Substitutions in a minibinder against a DUF4268 protein

The target is a DUF4268 domain-containing protein from Erysipelotrichaceae.

Target sequence: MIRKLSANMFWTCIDDMDNDSMHGTLYSTADEEDIVFHDFNQMVLKADAFMDKIAFPQAFQNKRSFVEEEHQIYNAQIHTNEKRKHDEIIQHHGKLFTGIIMVDTRQYSNWQGCVMNEQFEMLYEFHDVIELMKQLLNIMQKKES

Starting binder: SRLEELERQLGEFANSPIDRQIASVQVDLFRRRRRYRGEDDEDEEEADYEYLLESFRRYKRNQ

Predicted complex (target, then binder):
């Protein structure tokens, strides 16, 4: 049974990587355009800007706000608005890595989530973008040997 | 400001090109989040600052 990509999941294709560069593309069902990156910083900042654009996940702590109910309804509507089909996106493959970066929350000026394989099985959990970078490096190093 | 202090703290311990990339993305995320905050959200900014510093310290300890 194949799970489907949600708006907080990036289908991730990495074609080339070393300590100073990381070339690849992120795909989202909520985005009509590919997110092309040439290093880890670009990947994070472009994806973060995209998540700001769709307002999901929220980039502030889960404290009670004066518009909390409106935010929840709005986020649910964005979750269901696909701009590209799942079946189109999952056909893309990276030379070094194909998988999923899921961002569960964006609290503390950072990201919290997990890295999954193509079968939506969790490989690693991360609590900040440093952990995410180390996990991607670890995956690539194992493939080199 | 906490932004300037974060830049100083991470820069002090960034000894390699990869360290500098990590420090840069951390600073840029912190800067981006300030756009969501009002001028009186000092407690939230402090918590973010402490989280980012601890993340980087943990990274340096595990090198």
């Amino acid at each position: 049974m194949i799970r489907k990509l949600s708006a907080n999941m990036f289908w991730t294709c990495i074609d080339d990587m070393d300590n100073d560069s990381m070339h690849g593309t992120l795909y989202s069902t909520a985005d009509e355009e590919d997110i092309v990156f040439h290093d880890f910083n670009q990947m994070v900042l472009k994806a973060d800007a995209f998540m700001d654009k769709i307002a999901f996940p929220q980039a502030f702590q889960n404290k009670r706000s004066f518009v909390e109910e409106e935010h929840q309804i709005y986020n649910a509507q964005i979750h269901t608005n696909e701009k590209r089909k799942h079946d189109e996106i999952i056909q893309h493959h990276g030379k070094l890595f194909t998988g999923i970066i899921m961002v569960d929350t964006r609290q503390y000026s950072n990201w919290q989530g997990c890295v999954m394989n193509e079968q939506f099985e969790m490989l690693y959990e991360f609590h900040d973008v440093i952990e995410l970078m180390k996990q991607l490096l670890n995956i690539m190093q194992k493939k080199e040997s | 400001s906490r932004l300037e202090e974060l830049e100083r703290q991470l820069g002090e311990f960034a000894n390699s090109p990869i360290d500098r990339q990590i420090a840069s993305v951390q600073v840029d995320l912190f800067r981006r989040r300030r756009r969501y905050r009002g001028e009186d959200d000092e407690d939230e900014e402090e918590a973010d600052y402490e989280y980012l510093l601890e993340s980087f310290r943990r990274y340096k300890r595990n090198q």

All structures and outcomes here are computed predictions, and none has been tested experimentally.

Step 1. Would P17H, Q21H and D48W strengthen the starting binder's grip?

Result: No, the predicted grip is far weaker. Binder Q21 had hydrogen-bonded to target D20 and N41, and binder D48 to target S109. Tryptophan may be too bulky there, but the variant has no reliable pose to inspect. The starting design remains the current lead, which only an improvement replaces.

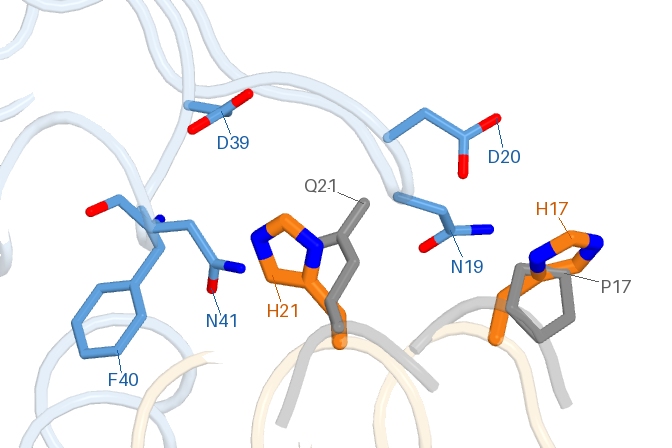
Q21H and P17H near target N19, D20 and N41, with old side chains gray, new ones orange and target residues blue. The close-ups each come from a single predicted structure, whose polar contacts are dashed; the discussion ignores those that don't recur across predictions.

Step 2. Does L29N, in helix 2, weaken or strengthen binding?

Result: It greatly weakens predicted binding. Leucine nestles against target V44, D48 and V129, whereas asparagine only grazes the area. This largely nonpolar patch probably suits a small polar amide poorly.

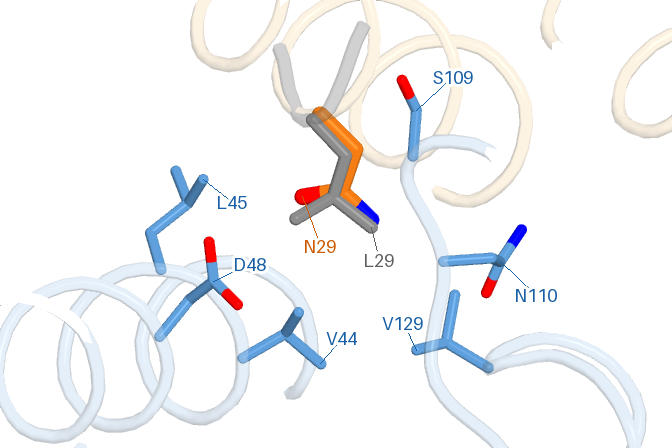
L29N near target V44, L45, D48 and V129.

Step 3. Would one regret ordering D28M, F30I and E44H?

Result: Probably; modelled binding gets worse. Methionine keeps the contact with target L45, but isoleucine only brushes target S109, where phenylalanine had rested, and histidine loses a hydrogen bond to the target Q61 backbone. Their effects cannot be separated.

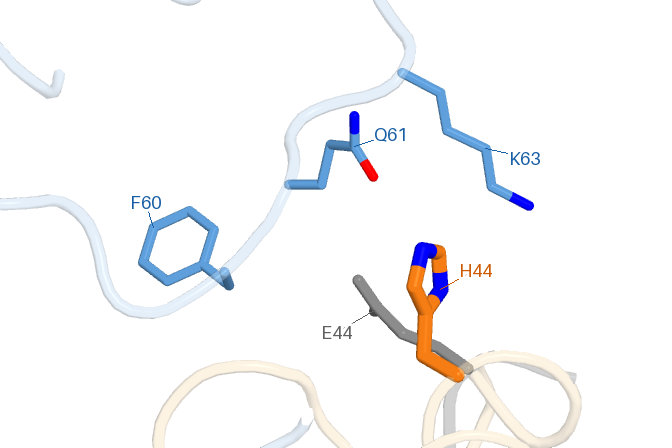
E44H near target F60, Q61 and K63.

Step 4. Could P17N, Y51F and S55W cost the binder some grip?

Result: Yes, the predicted grip loosens sharply. In helix 3, binder Y51 had hydrogen-bonded to the target H127 backbone, and binder S55 to target D128. Losing those hydroxyls may matter, though the variant cannot be placed reliably.

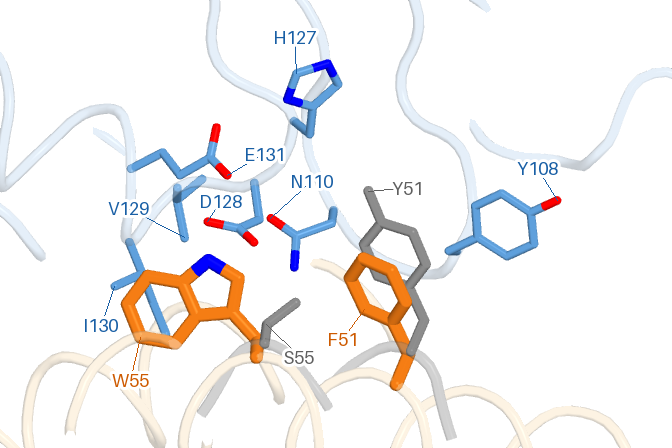
Y51F and S55W, overlaid on the earlier pose, near target Y108, H127 and D128.

Step 5. Would R32N, D48E and S55T strengthen the binder's hold?

Result: No, the predicted hold weakens. Short, neutral asparagine gives up arginine's salt bridges to target D48 and D52, a plausible cause. At binder position 48, the longer glutamate still hydrogen-bonds to target S109 but loses the bond to its backbone. Threonine trades a hydrogen bond to target D128 for contact with target I130.

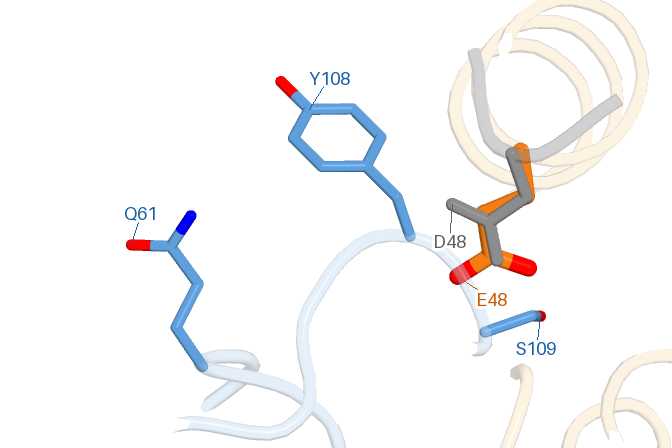
D48E near target Q61, Y108 and S109.

Step 6. Does E44K, in helix 3, weaken or strengthen binding?

Result: Neither; predicted binding is about steady. Lysine loses glutamate's hydrogen bond to the target Q61 backbone and finds no lasting partner, so that bond appears dispensable.

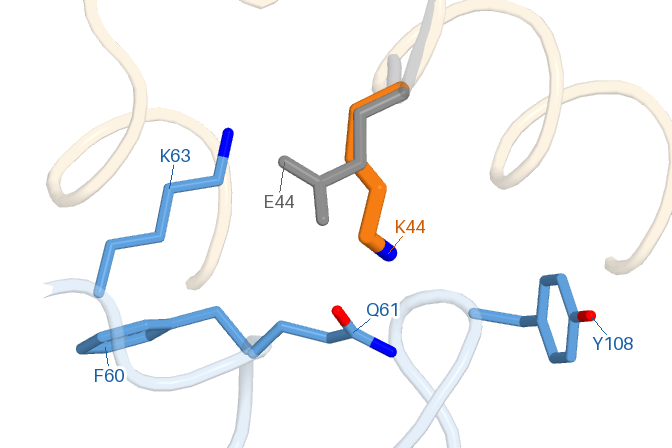
E44K near target F60, Q61 and K63.

Step 7. Would ordering Q26L, D40G and S55N be cause for regret?

Result: No, predicted binding improves, and this becomes the current lead. Leucine gives up a hydrogen bond to target N110 but stays against target I130, which may prefer a nonpolar neighbour. Asparagine preserves the hydrogen bond to target D128, while binder loop position 40 has no lasting contact before or after. Binder L52 now meets target N110. No single substitution can take the credit.

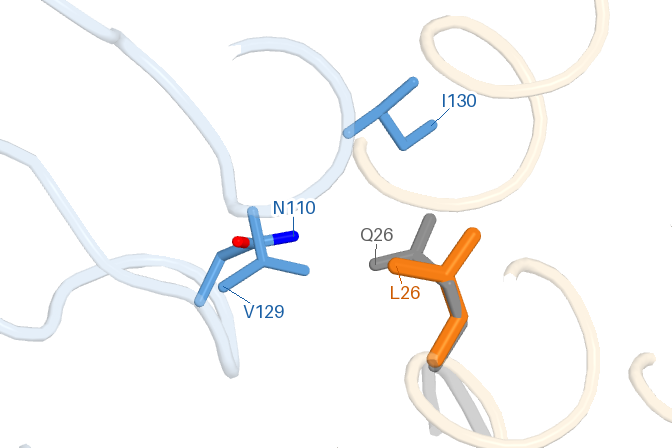
Q26L near target N110, V129 and I130.

Step 8. Could P17V, D48V and N55V cost the binder some grip?

Result: Yes, the modelled grip loosens. The valines all touch the target, but their side chains cannot replace the hydrogen bonds from binder D48 to target S109 and binder N55 to target D128. Packing alone seems a poor exchange.

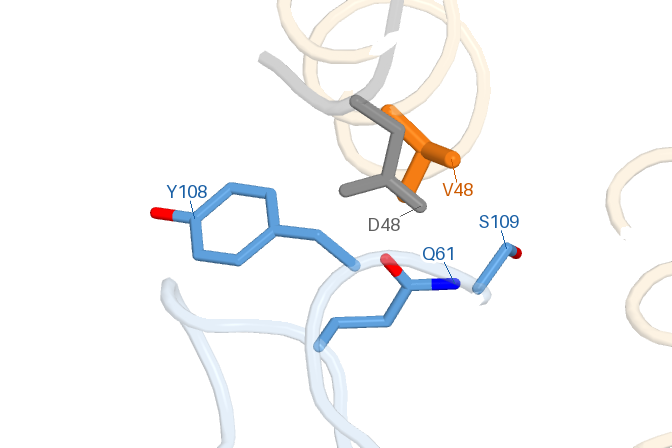
D48V near target Q61, Y108 and S109.

Step 9. Would Q21D, R33P and N55S strengthen the grip?

Result: No, it is predicted to weaken greatly. Aspartate puts a negative charge beside target D20, itself negative. Proline removes the salt bridge to target D48 and may distort helix 2. Serine keeps the hydrogen bond to target D128, making it a less likely culprit.

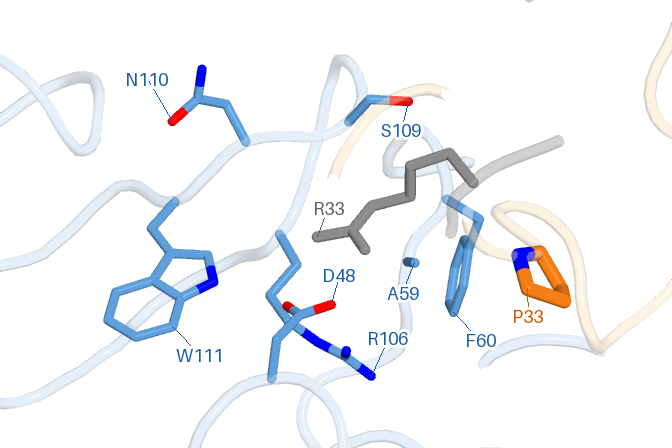
R33P near target D48, A59, R106 and S109.

Step 10. Do I22Q, E44D and Y51F weaken or strengthen binding?

Result: They severely weaken predicted binding, and no dependable pose emerges. Binder I22 had lain against target I130 and M133, a greasy surface probably unsuited to glutamine. Y51F again removes a hydrogen-bonding hydroxyl, though its own effect is not isolated.

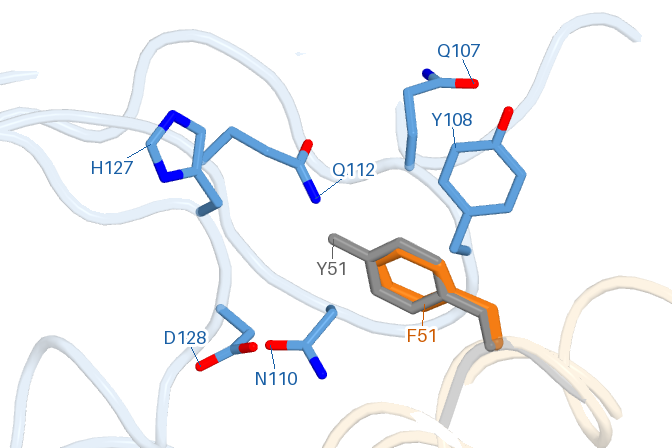
Y51F, overlaid on the earlier pose, near target Y108, N110 and H127.

Step 11. Is E42D a substitution one would regret ordering?

Result: Not really; expected binding is essentially unchanged. Neither acidic side chain makes lasting contact with the target from this helix 3 position. The current lead keeps E42.

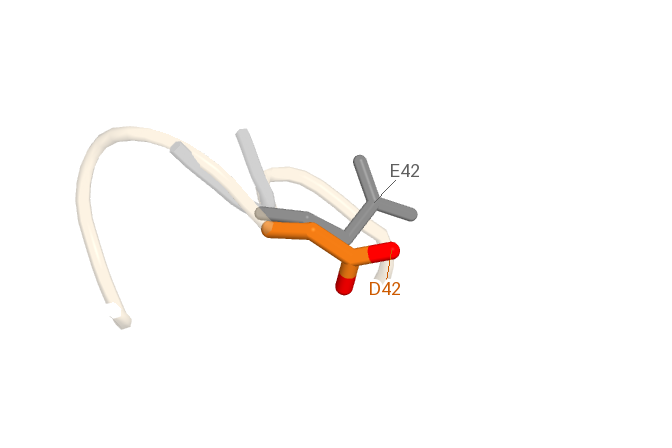
E42D, with no target residue close enough to draw.

Step 12. Could R32L, R33Q and E44L cost the binder some grip?

Result: Yes, the predicted grip loosens drastically. The arginines had formed salt bridges with the acidic patch at target D48 and D52. Neutral replacements probably leave that charge unmatched, although the variant's placement is uncertain.

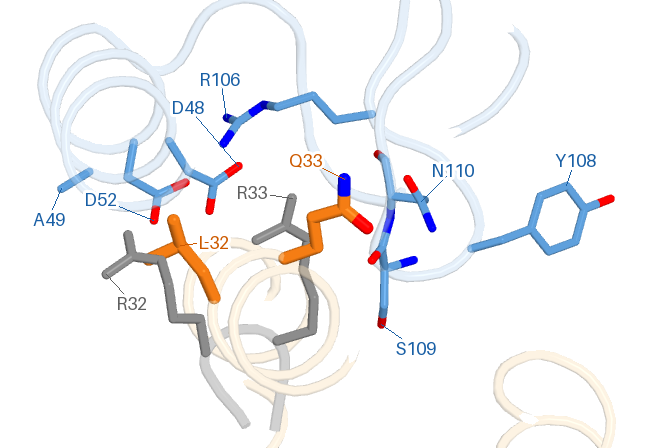
R33Q and R32L, overlaid on the earlier pose, near target D48, A49 and D52.

Step 13. Would Y36Q, in helix 2, strengthen the binder's hold?

Result: Yes, it strengthens predicted binding and joins the current lead. Glutamine keeps tyrosine's hydrogen bond to target D52, but leans on target F60 instead of D52. A slimmer, flexible donor may fit this spot better. Farther away, binder I18 gains contact with target N19, and binder Y59 with target K134.

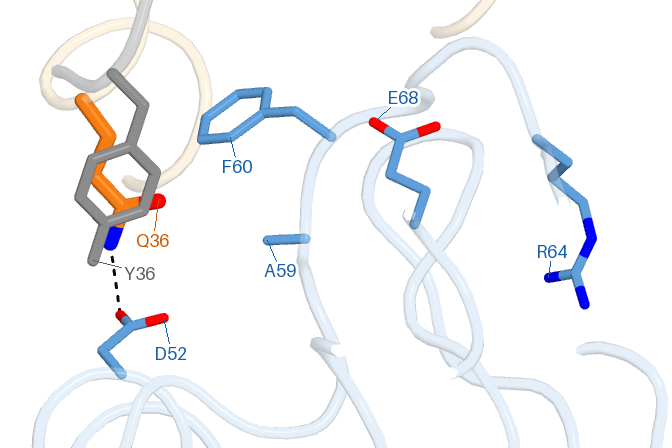
Y36Q near target D52, A59 and F60.

Step 14. Do D28Y, Q36N and L52E weaken or strengthen binding?

Result: They greatly weaken computed binding. Asparagine loses touch with target D52 and F60, perhaps because it is shorter than glutamine. Tyrosine drops the hydrogen bond to target N41, and glutamate replaces packing against target N110 with a hydrogen bond. Any of these could contribute.

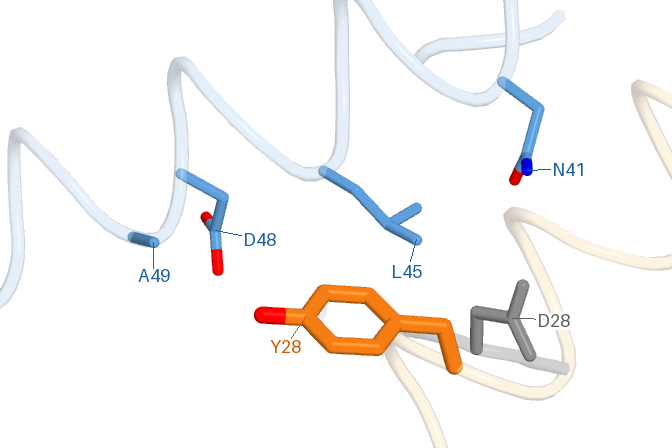
D28Y near target N41, L45 and D48.

Step 15. Would one regret ordering L29F, R37K and L52R?

Result: Probably; predicted binding gets much worse. Phenylalanine touches more of the target than leucine, adding L45, S109 and N110, but its bulk may shift helix 2. Consistent with that, binder positions 36 and 37 lose contact with target F60, though R37K could also be responsible. Binder R52 gains a hydrogen bond to the target Y108 backbone without rescuing the design.

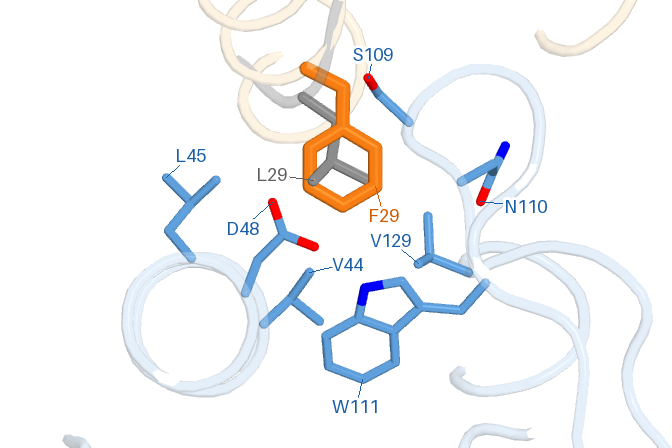
L29F near target V44, L45, S109 and V129.

Step 16. Could D28Q cost the binder some grip?

Result: No, the predicted grip stays about as before. Glutamine still rests on target L45, and the lost hydrogen bond to target N41 seems to matter little. The current lead keeps D28.

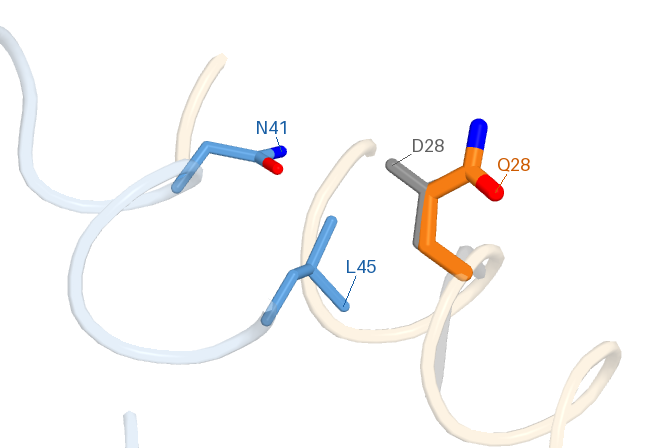
D28Q near target N41 and L45.

Step 17. Would I18Q, E44Y and N55W strengthen the grip?

Result: No, the modelled grip is far weaker. Glutamine abandons isoleucine's contacts with target N19, M133 and L137, likely uncovering a nonpolar patch. Tyrosine settles against target Q61 and N62, and tryptophan reaches target I130 while still bonding to target D128, but their bulk may carry its own cost.

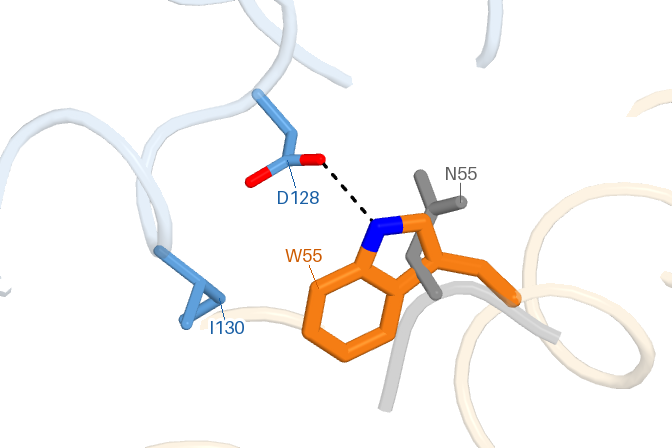
N55W near target D128 and I130.

Step 18. Does E44W weaken or strengthen binding?

Result: It sharply weakens predicted binding. Glutamate only skims target F60 and Q61, and tryptophan makes no lasting contact, so local contacts do not explain the drop. Binder R33, Q36 and R37 all lose target F60, suggesting an indirect shift in the pose.

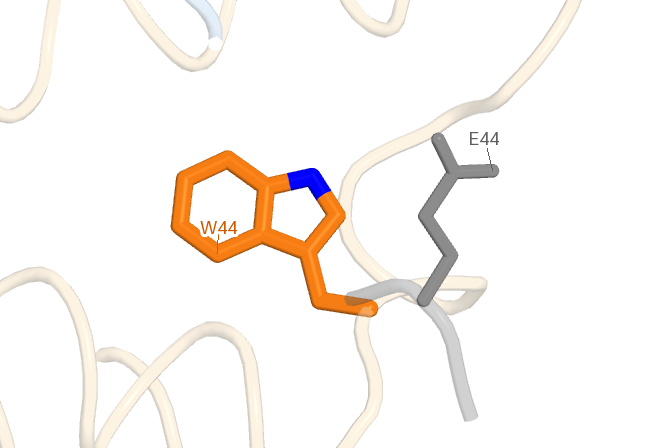
E44W, with the old binder overlaid on the new pose and no target residue close enough to draw.

The best design overall comes from step 13. It carries Q26L, Y36Q, D40G and S55N, and is predicted to bind far better than the start.

Final binder: SRLEELERQLGEFANSPIDRQIASVLVDLFRRRRRQRGEGDEDEEEADYEYLLENFRRYKRNQ

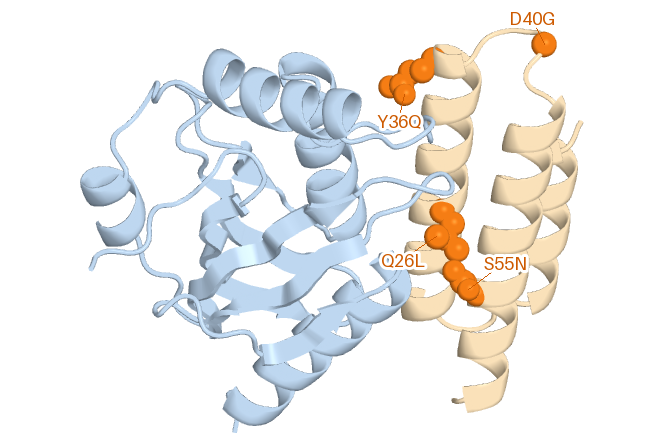
The final complex, with the target pale blue, the binder pale orange and side chains that differ from the start as orange spheres.

The predictions favor a binder whose helix 2 lays aliphatic side chains (I18, I22, V25, L26 and L29) across target V44, V129, I130, M133 and L137, with the clearest evidence for leucine at 29. They also favor arginines at binder positions 32 and 33 facing the acidic patch of target D48 and D52, and glutamine at 36 reaching target D52 and F60. On helix 3, they favor hydrogen bonds from binder D48, Y51 and N55 to target S109, H127 and D128 respectively, although that evidence comes from combined substitutions.

Binder positions 28, 42 and 44 tolerate some change, but tryptophan at 44 is disfavored. The predictions also argue against polar residues on the nonpolar face, removing the salt-bridging arginines, proline within helix 2, and adding bulk merely to touch more of the target.